# Fitting a helical minibinder to a DUF1844 domain

The site on this bacterial DUF1844 domain-containing protein posed a problem of mixed chemistry. Its helices displayed methionine, leucine and tryptophan side chains close to acidic and basic ones, so a binder had to cover greasy surface without leaving the nearby charges short of partners. All structures and binding effects described here came from computational prediction, not from experiment.

Target sequence: MSENIDTANAGSSAQKDHQHDHQNAEQVMAQIDAYSIALSFTMMLGQKAWICLGKVAADPKSGEVKVDLPQAQFSIDCMAAILDKLRGKINDREANEVQTMITNLRLNYVSTVNESEKK

The starting binder, 69 residues long: SSEVENMSDERLRLHIYAHRKMIEFEKNWLRELEERGDPADARTIRQVRSAIEYLERDLAEYERVLRSR

In silico complex, binder last:
């Protein structure tokens, strides 16, 4: 473990190479509002929840499905919490779409729990 | 609608990407349910089919608005 310093130095060098693109990234970040960022987080958590419910193969070549009910539930609950903060900050159509995603994920969660309890 | 027409290009692209992914996931789940053929899943199948229809309708509107710019 004495080589941690070399790994950290390589990371610092990579950060210097990104300085040429830094002003374009700052322009993009300055133009993207926080509500769009939070909305993107709900969508990423939704994708994670679908994977954890076993409806998308984790490895397309093997076809292996990784069901992880605690992470699915956590992801769905986080989506609901973010939506609570987003209400009144995004339009009603967007809020209703996120709520529908959550409702469908919860339906799938219950279906998956029922399947795992059958033996 | 005016809500969609007033969105930024970046917001439209976010919705387009998210709807495409959600449609993919819902269709995968629908295929699994239909292949199982369990009569107990009939209500769930109807709900998933309805979700896909709404997602496709909303996606088409987001795509149309972005394309018109």
């Amino acid at each position: 473990m004495s080589e941690n310093i070399d790994t950290a130095n390589a990371g610092s060098s990579a950060q210097k190479d990104h300085q040429h693109d830094h002003q374009n990234a700052e322009q993009v970040m300055a133009q993207i509002d926080a509500y769009s960022i939070a909305l993107s987080f709900t969508m990423m958590l939704g994708q994670k929840a679908w994977i954890c419910l076993g409806k998308v193969a984790a490895d397309p070549k093997s076809g292996e499905v990784k069901v992880d009910l605690p992470q699915a539930q956590f992801s769905i609950d986080c989506m609901a919490a973010i939506l609570d903060k987003l209400r009144g900050k995004i339009n009603d159509r967007e809020a209703n779409e996120v709520q529908t995603m959550i409702t469908n994920l919860r339906l799938n969660y219950v279906s998956t729990v029922n399947e795992s309890e059958k033996k | 609608s005016s809500e969609v027409e007033n969105m930024s290009d970046e917001r439209l692209r976010l919705h387009i990407y998210a709807h495409r992914k959600m449609i993919e996931f819902e269709k995968n789940w629908l295929r699994e349910l239909e292949e199982r053929g369990d009569p107990a899943d009939a209500r769930t199948i109807r709900q998933v089919r309805s979700a896909i229809e709404y997602l496709e309708r909303d996606l088409a509107e987001y795509e149309r608005v972005l394309r018109s710019r």

Its second helix lay along the site, with further contacts from the first and third. Each variant was compared with the parent sequence, meaning the best design up to that point.

## E10Y

The E10Y swap, in the binder's second helix, gave a predicted gain. Glu10 had made no consistent contact, whereas the tyrosine lay against the target's Ile32 and Ser36. A ring offers a broad nonpolar face that glutamate lacks, and it probably extended the covered surface at this edge of the site. This variant became the parent sequence.

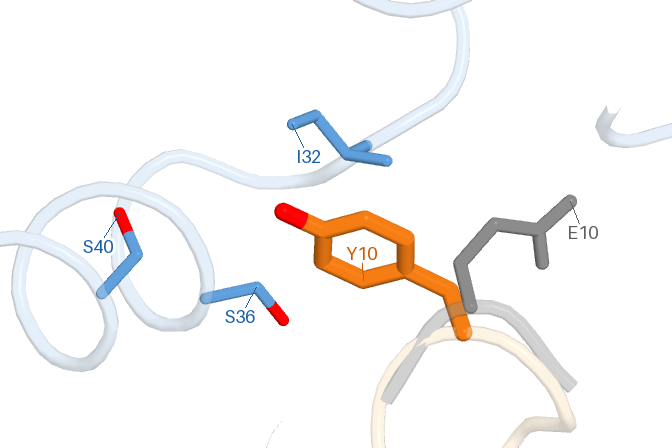
Close-up of E10Y with the target's Ile32, Ser36 and Ser40, showing the old side chain in gray, the new one in orange and target residues in blue. Here and below, any dashes link polar atoms that lie close in one sampled model; the text counts only contacts that most of the models share.

## H15F

Further along that helix, H15F underperformed in silico by a wide margin. His15 had rested on the target's Met43 and hydrogen-bonded to Glu94. Phenylalanine gave up that bond but touched Leu39, Met43, Glu94, Glu97 and Val98. Meanwhile, the binder's Phe25 lost contact with the target's Gln47, and its Trp29 with Trp50 and Lys55. Better local packing may have cost the helix its fit elsewhere. The swap was dropped.

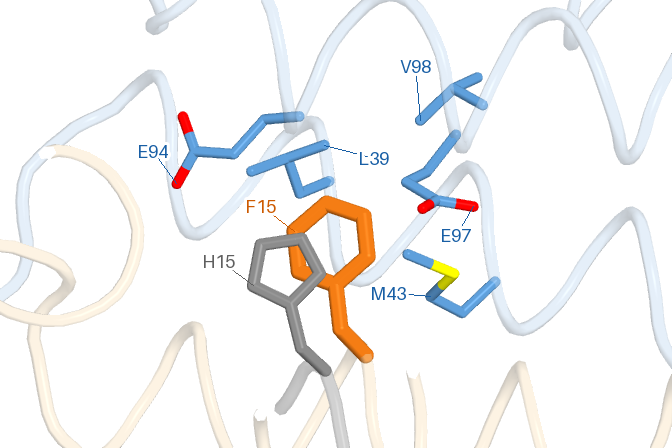
Close-up of H15F with the target's Leu39, Met43, Glu94, Glu97 and Val98.

## Y62L

Y62L, in the third helix, was computed to be unfavorable. Tyr62 had leaned on the target's Glu97 and donated a hydrogen bond to it. Leucine, shorter and without a donor, only grazed Arg93. The lost polar contact was a plausible cause, although contacts along the second helix also shifted. Tyr62 stayed.

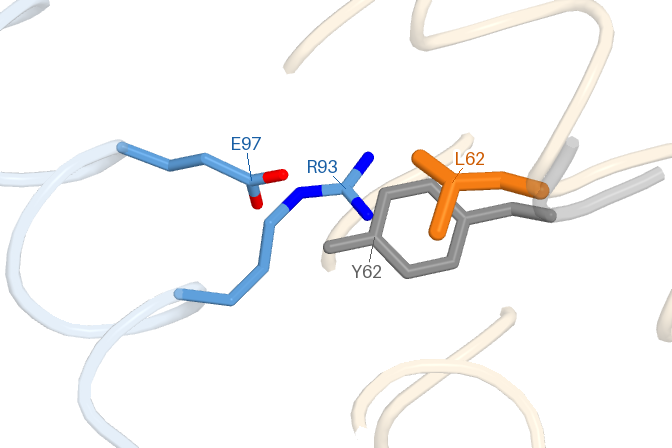
Close-up of Y62L with the target's Arg93 and Glu97.

## E26I and R36M

Together, the second-helix swaps E26I and R36M were predicted to destabilize the complex severely. In the parent sequence, Glu26 had touched the target's Trp50 and hydrogen-bonded to Asn104, while Arg36 formed a salt bridge with Glu115. Neither nonpolar replacement could supply such bonds, but the variant could not be placed reliably on the target, and the blame could not be divided. Both swaps were discarded.

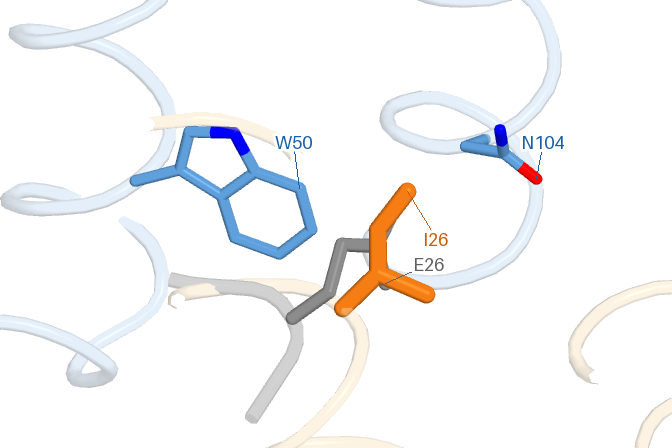
Close-up of E26I with the target's Trp50 and Asn104.

## F25G

F25G, midway along the second helix, outperformed the parent sequence in silico. Phe25 had packed against the target's Gln47, Trp50 and Val56, while glycine merely brushed Trp50, Lys55 and Val56. Since glycine also tends to weaken helices, the explanation probably lay elsewhere: the binder's His19 now reached the target's Met101, and its Met22 reached Leu105. Removing the ring may have let the helix settle onto that nonpolar patch. Gly25 was carried forward.

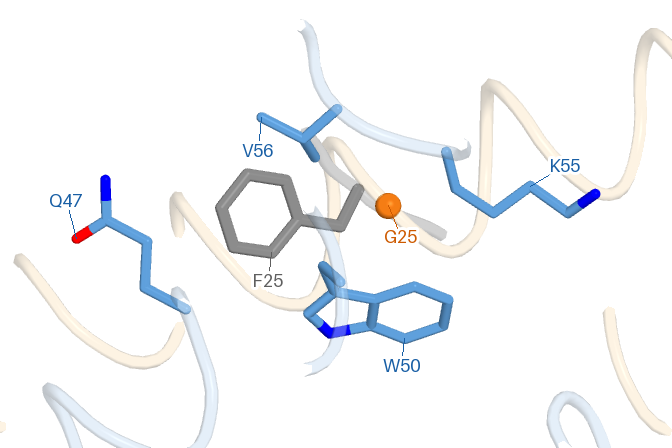
Close-up of F25G with the target's Gln47, Trp50, Lys55 and Val56.

## H15L and Y62D

Combining H15L with Y62D produced a large predicted loss. Leu15 still touched the target's Glu94 but lacked histidine's hydrogen bond and its contact with Met43. Asp62 formed a salt bridge with Arg93, yet put a negative charge beside Glu97, where tyrosine had donated a hydrogen bond. Either change could have outweighed the new ion pair, and neither was kept.

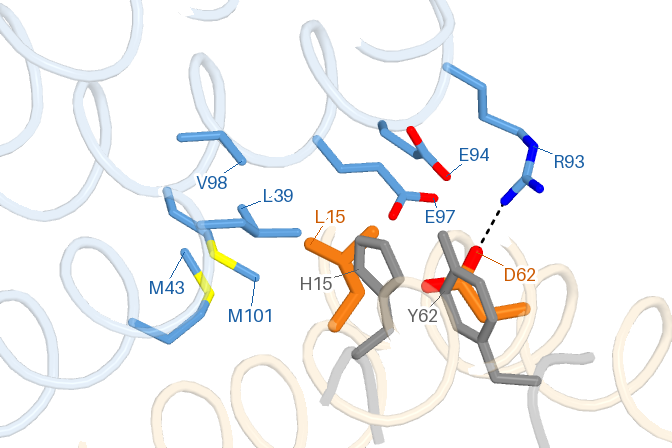
Close-up of H15L and Y62D with the target's Leu39, Met43, Arg93, Glu94, Glu97, Val98 and Met101.

## D58N

In the third helix, D58N was computed to be essentially neutral. Asp58 had paired with the target's Arg93 while sitting near the like charge of Glu97. Asparagine surrendered the salt bridge and hydrogen-bonded to Glu97 instead, so a lost attraction and a relieved repulsion may have roughly cancelled. The parent sequence kept Asp58.

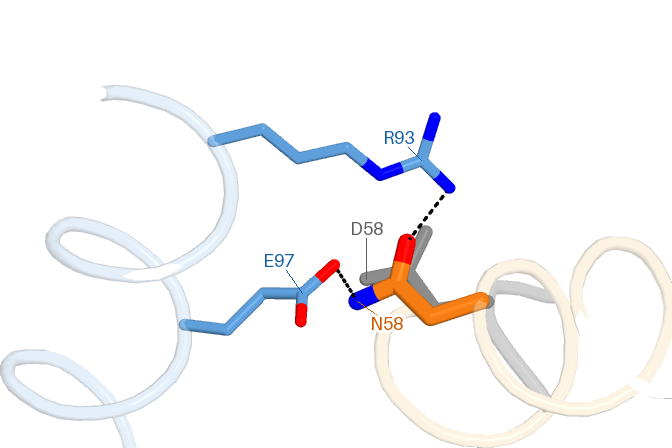
Close-up of D58N with the target's Arg93 and Glu97.

## M22F

The predicted effect of M22F, in the middle of the second helix, was strongly negative. Met22 had nestled among the target's Trp50, Met101 and Leu105, but the variant yielded no trustworthy binding arrangement. A rigid ring might have fitted less readily than flexible methionine in this particular sequence, though there were no contacts to confirm it. The swap was set aside.

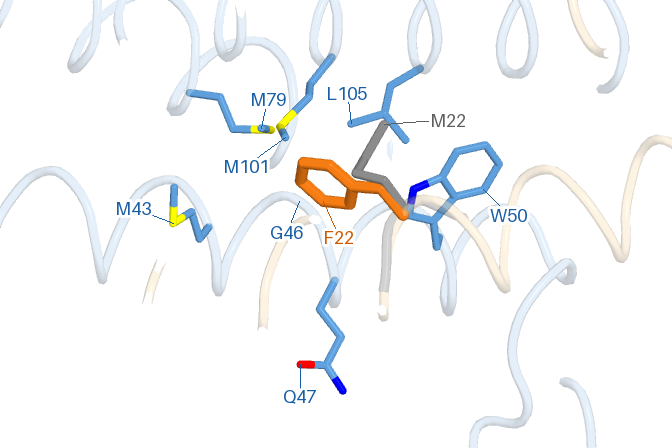
Close-up of M22F, with the variant laid onto the earlier design's pose, beside the target's Met43, Gly46, Gln47, Trp50, Met79, Met101 and Leu105.

## R11Q

Near the start of the second helix, R11Q brought a steep predicted loss. Arg11 had formed a salt bridge with the target's Glu94, hydrogen-bonded to Ser36 and lain against Leu39. Glutamine is shorter and uncharged, and with it the binder's position became uncertain. Arginine's reach and charge probably helped anchor this end of the helix, and it was retained.

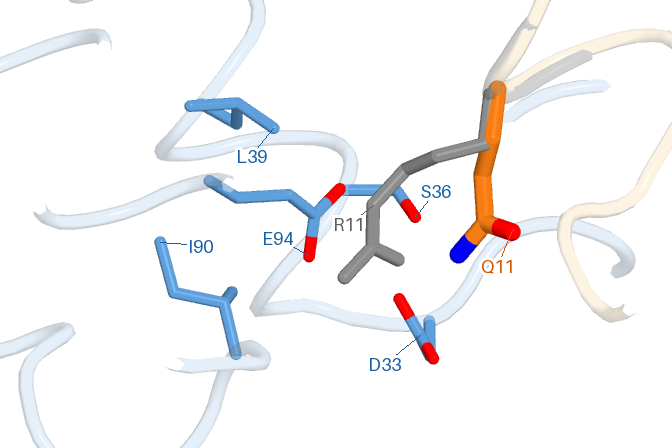
Close-up of R11Q, with the variant superimposed on the earlier design's pose, beside the target's Asp33, Ser36, Leu39, Ile90 and Glu94.

## E3A and E32V

The variant carrying E3A in the first helix and E32V in the second underperformed in silico. Glu3 had rested on the target's Asn91, which alanine scarcely reached. Glu32 had formed a salt bridge with Lys55, whereas valine only skimmed Glu115. The missing ion pair was an appealing explanation, but the swaps were not tested separately. Both glutamates remained.

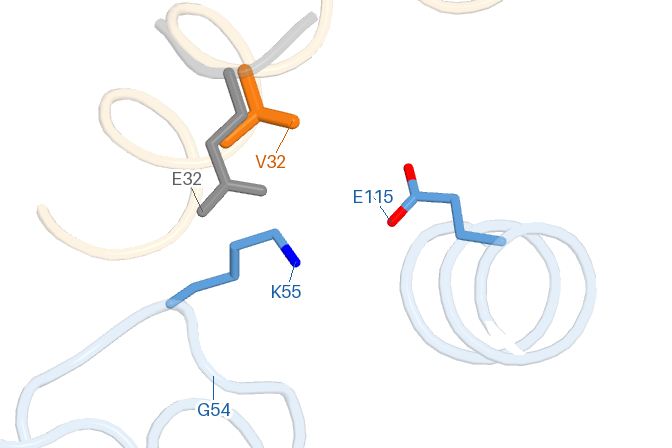
Close-up of E32V with the target's Gly54, Lys55 and Glu115.

## H15D

H15D was computed to be highly unfavorable. The histidine's contacts with the target's Met43 and Glu94 gave way to a model with no dependable placement of the binder. Aspartate would have brought a negative charge close to Glu94 and Glu97 while offering little to the nonpolar residues, a likely mismatch on both fronts. It was not adopted.

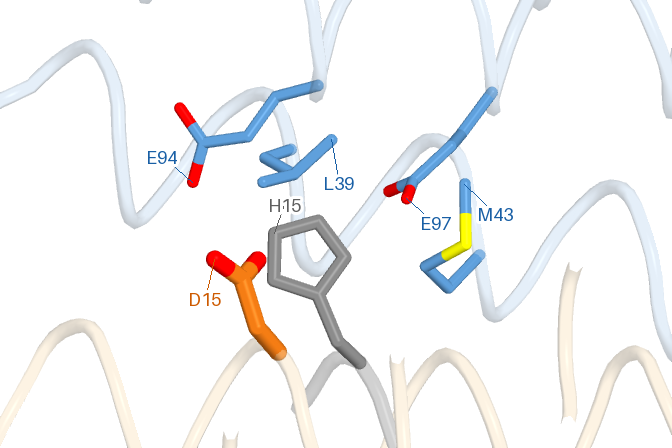
Close-up of H15D with the target's Leu39, Met43, Glu94 and Glu97.

## Q47W

Q47W, in the binder's third helix, left predicted binding about where it was. The glutamine had touched the target's Leu107, and tryptophan touched both Leu107 and Asn104. At the same time, the binder's Met22 lost contact with Leu105, which may have offset the extra coverage. The parent sequence was unchanged.

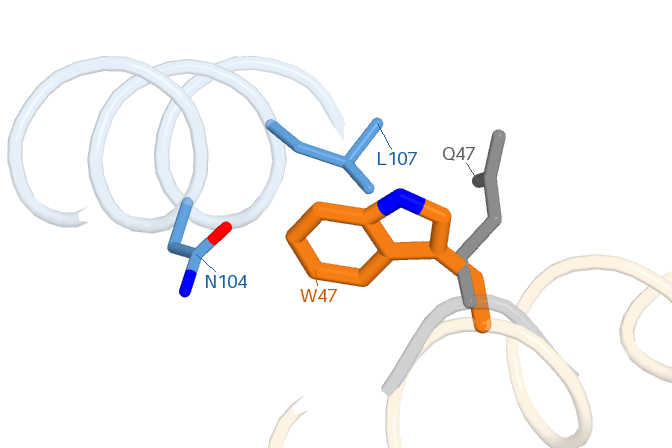
Close-up of Q47W with the target's Asn104 and Leu107.

## H15F and M22F

Introduced together, H15F and M22F were predicted to stabilize the complex. Phe15 traded histidine's hydrogen bond for broader packing on the target's Leu39, Met43, Glu94, Glu97 and Val98. Phe22 kept methionine's contacts with Trp50, Met101 and Leu105 and added Gly46, whose lack of a side chain could leave room for a ring. The binder's Arg11 also regained a salt bridge with Asp33 that had disappeared with F25G.

Each swap had fared very poorly alone, so the two rings may have suited a seating of the helix that neither supported singly. However, H15F had been tested alone only while Phe25 was present, so Gly25 could also have mattered. The double variant became the parent sequence.

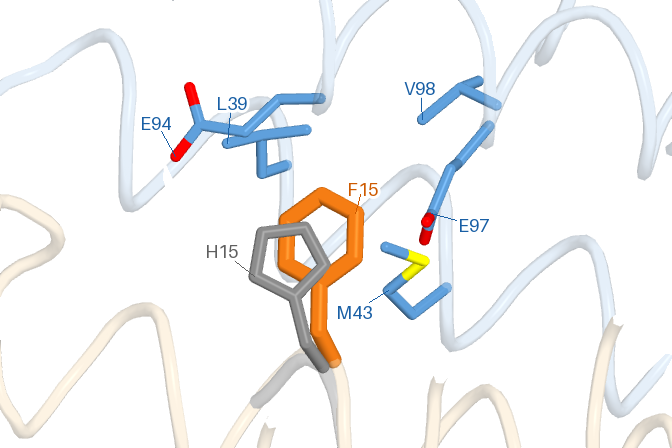
Close-up of H15F with the target's Leu39, Met43, Glu94, Glu97 and Val98.

## V4I and R11Q

Pairing V4I in the first helix with R11Q had a sharply negative predicted effect. Val4 had touched the target's Arg93, and Arg11 had bridged Asp33 and Glu94 while hydrogen-bonding to Ser36. No convincing complex emerged. The earlier result with R11Q made the missing arginine the likelier cause, leaving the effect of V4I unknown. Neither swap was retained.

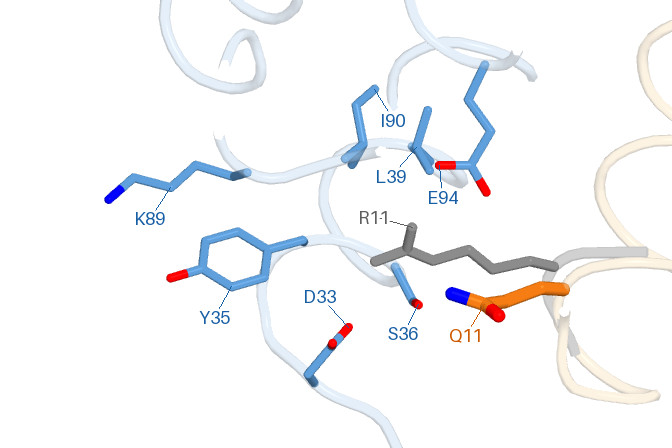
Close-up of R11Q, with the variant laid onto the earlier design's pose, beside the target's Asp33, Tyr35, Ser36, Leu39, Lys89, Ile90 and Glu94.

## Y10F

Y10F made no appreciable difference in silico. Phenylalanine lay against the target's Ile32 and Ser36 just as tyrosine had, suggesting that the ring did the work here and the hydroxyl added little. Tyr10 stayed in the parent sequence.

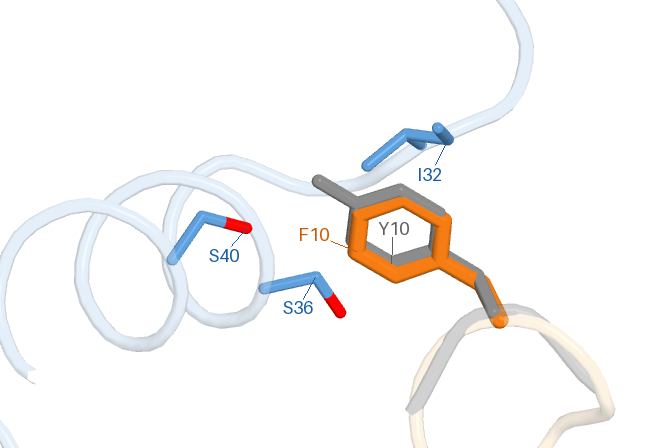
Close-up of Y10F with the target's Ile32, Ser36 and Ser40.

## F15R

F15R was predicted to destabilize the complex greatly. Arginine might in principle have paired with the target's Glu94 or Glu97, but the binder no longer docked with any certainty. Phe15 had also covered Leu39, Met43 and Val98, a surface probably ill suited to a charged group. The swap was rejected.

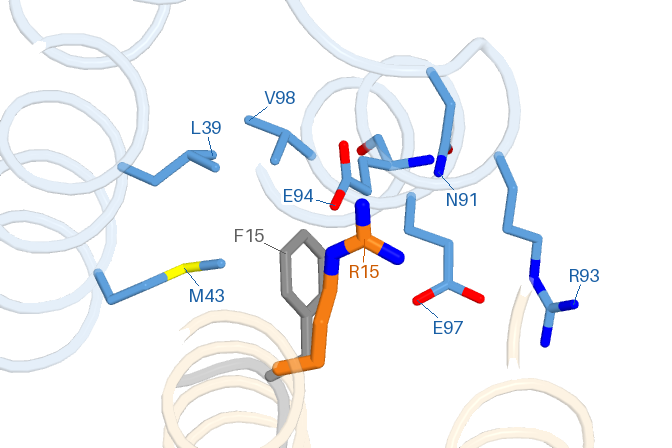
Close-up of F15R, with the variant superimposed on the earlier design's pose, beside the target's Leu39, Met43, Asn91, Arg93, Glu94, Glu97 and Val98.

## F15M

With F15M, the predicted loss was large. Methionine preserved nonpolar character, yet the ring's packing on the target's Leu39, Met43 and Val98 gave way to an unreliable model of the complex. Hydrophobicity alone was apparently insufficient, and a flat, rigid shape may have mattered. Phe15 remained.

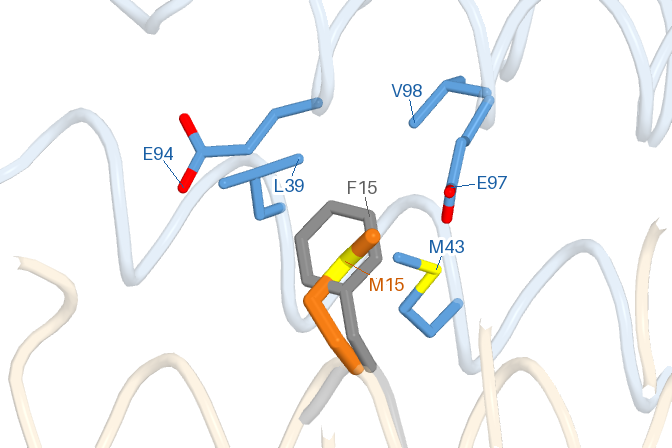
Close-up of F15M, with the variant laid onto the earlier design's pose, beside the target's Leu39, Met43, Glu94, Glu97 and Val98.

## What this target wants from a binder

The best design carried E10Y, H15F, M22F and F25G. It far outperformed the starting binder in silico, and its interface was predicted with confidence.

Final sequence: SSEVENMSDYRLRLFIYAHRKFIEGEKNWLRELEERGDPADARTIRQVRSAIEYLERDLAEYERVLRSR

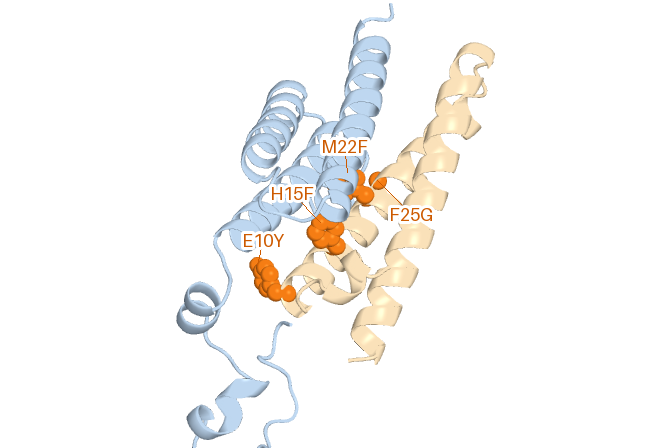
The whole final complex, with the target in pale blue, the binder in pale orange and side chains that differ from the start as orange spheres.

The predictions favored a row of aromatic side chains along the binder's second helix. Tyrosine or phenylalanine at position 10 covered the target's Ile32 and Ser36, Phe15 covered Leu39, Met43 and Val98, and Phe22 sat among Trp50, Met101 and Leu105. The latter two rings were favorable only when introduced together with Gly25 already present. At position 25, glycine was preferred to a bulky ring.

Around this core, the predictions favored keeping polar partners, most clearly Arg11 for the target's Asp33 and Glu94, and also Tyr62 for Glu97. Paired swaps gave weaker support for Glu26 beside Trp50, Glu32 opposite Lys55 and Arg36 opposite Glu115. Binder positions 47 and 58 each tolerated the alternative tried.

The computed results argued against charged or nonaromatic residues at position 15, glutamine at position 11, and trading peripheral polar contacts for nonpolar side chains. They also argued against judging a swap by its own contacts alone, since its predicted value could depend on the rest of the helix.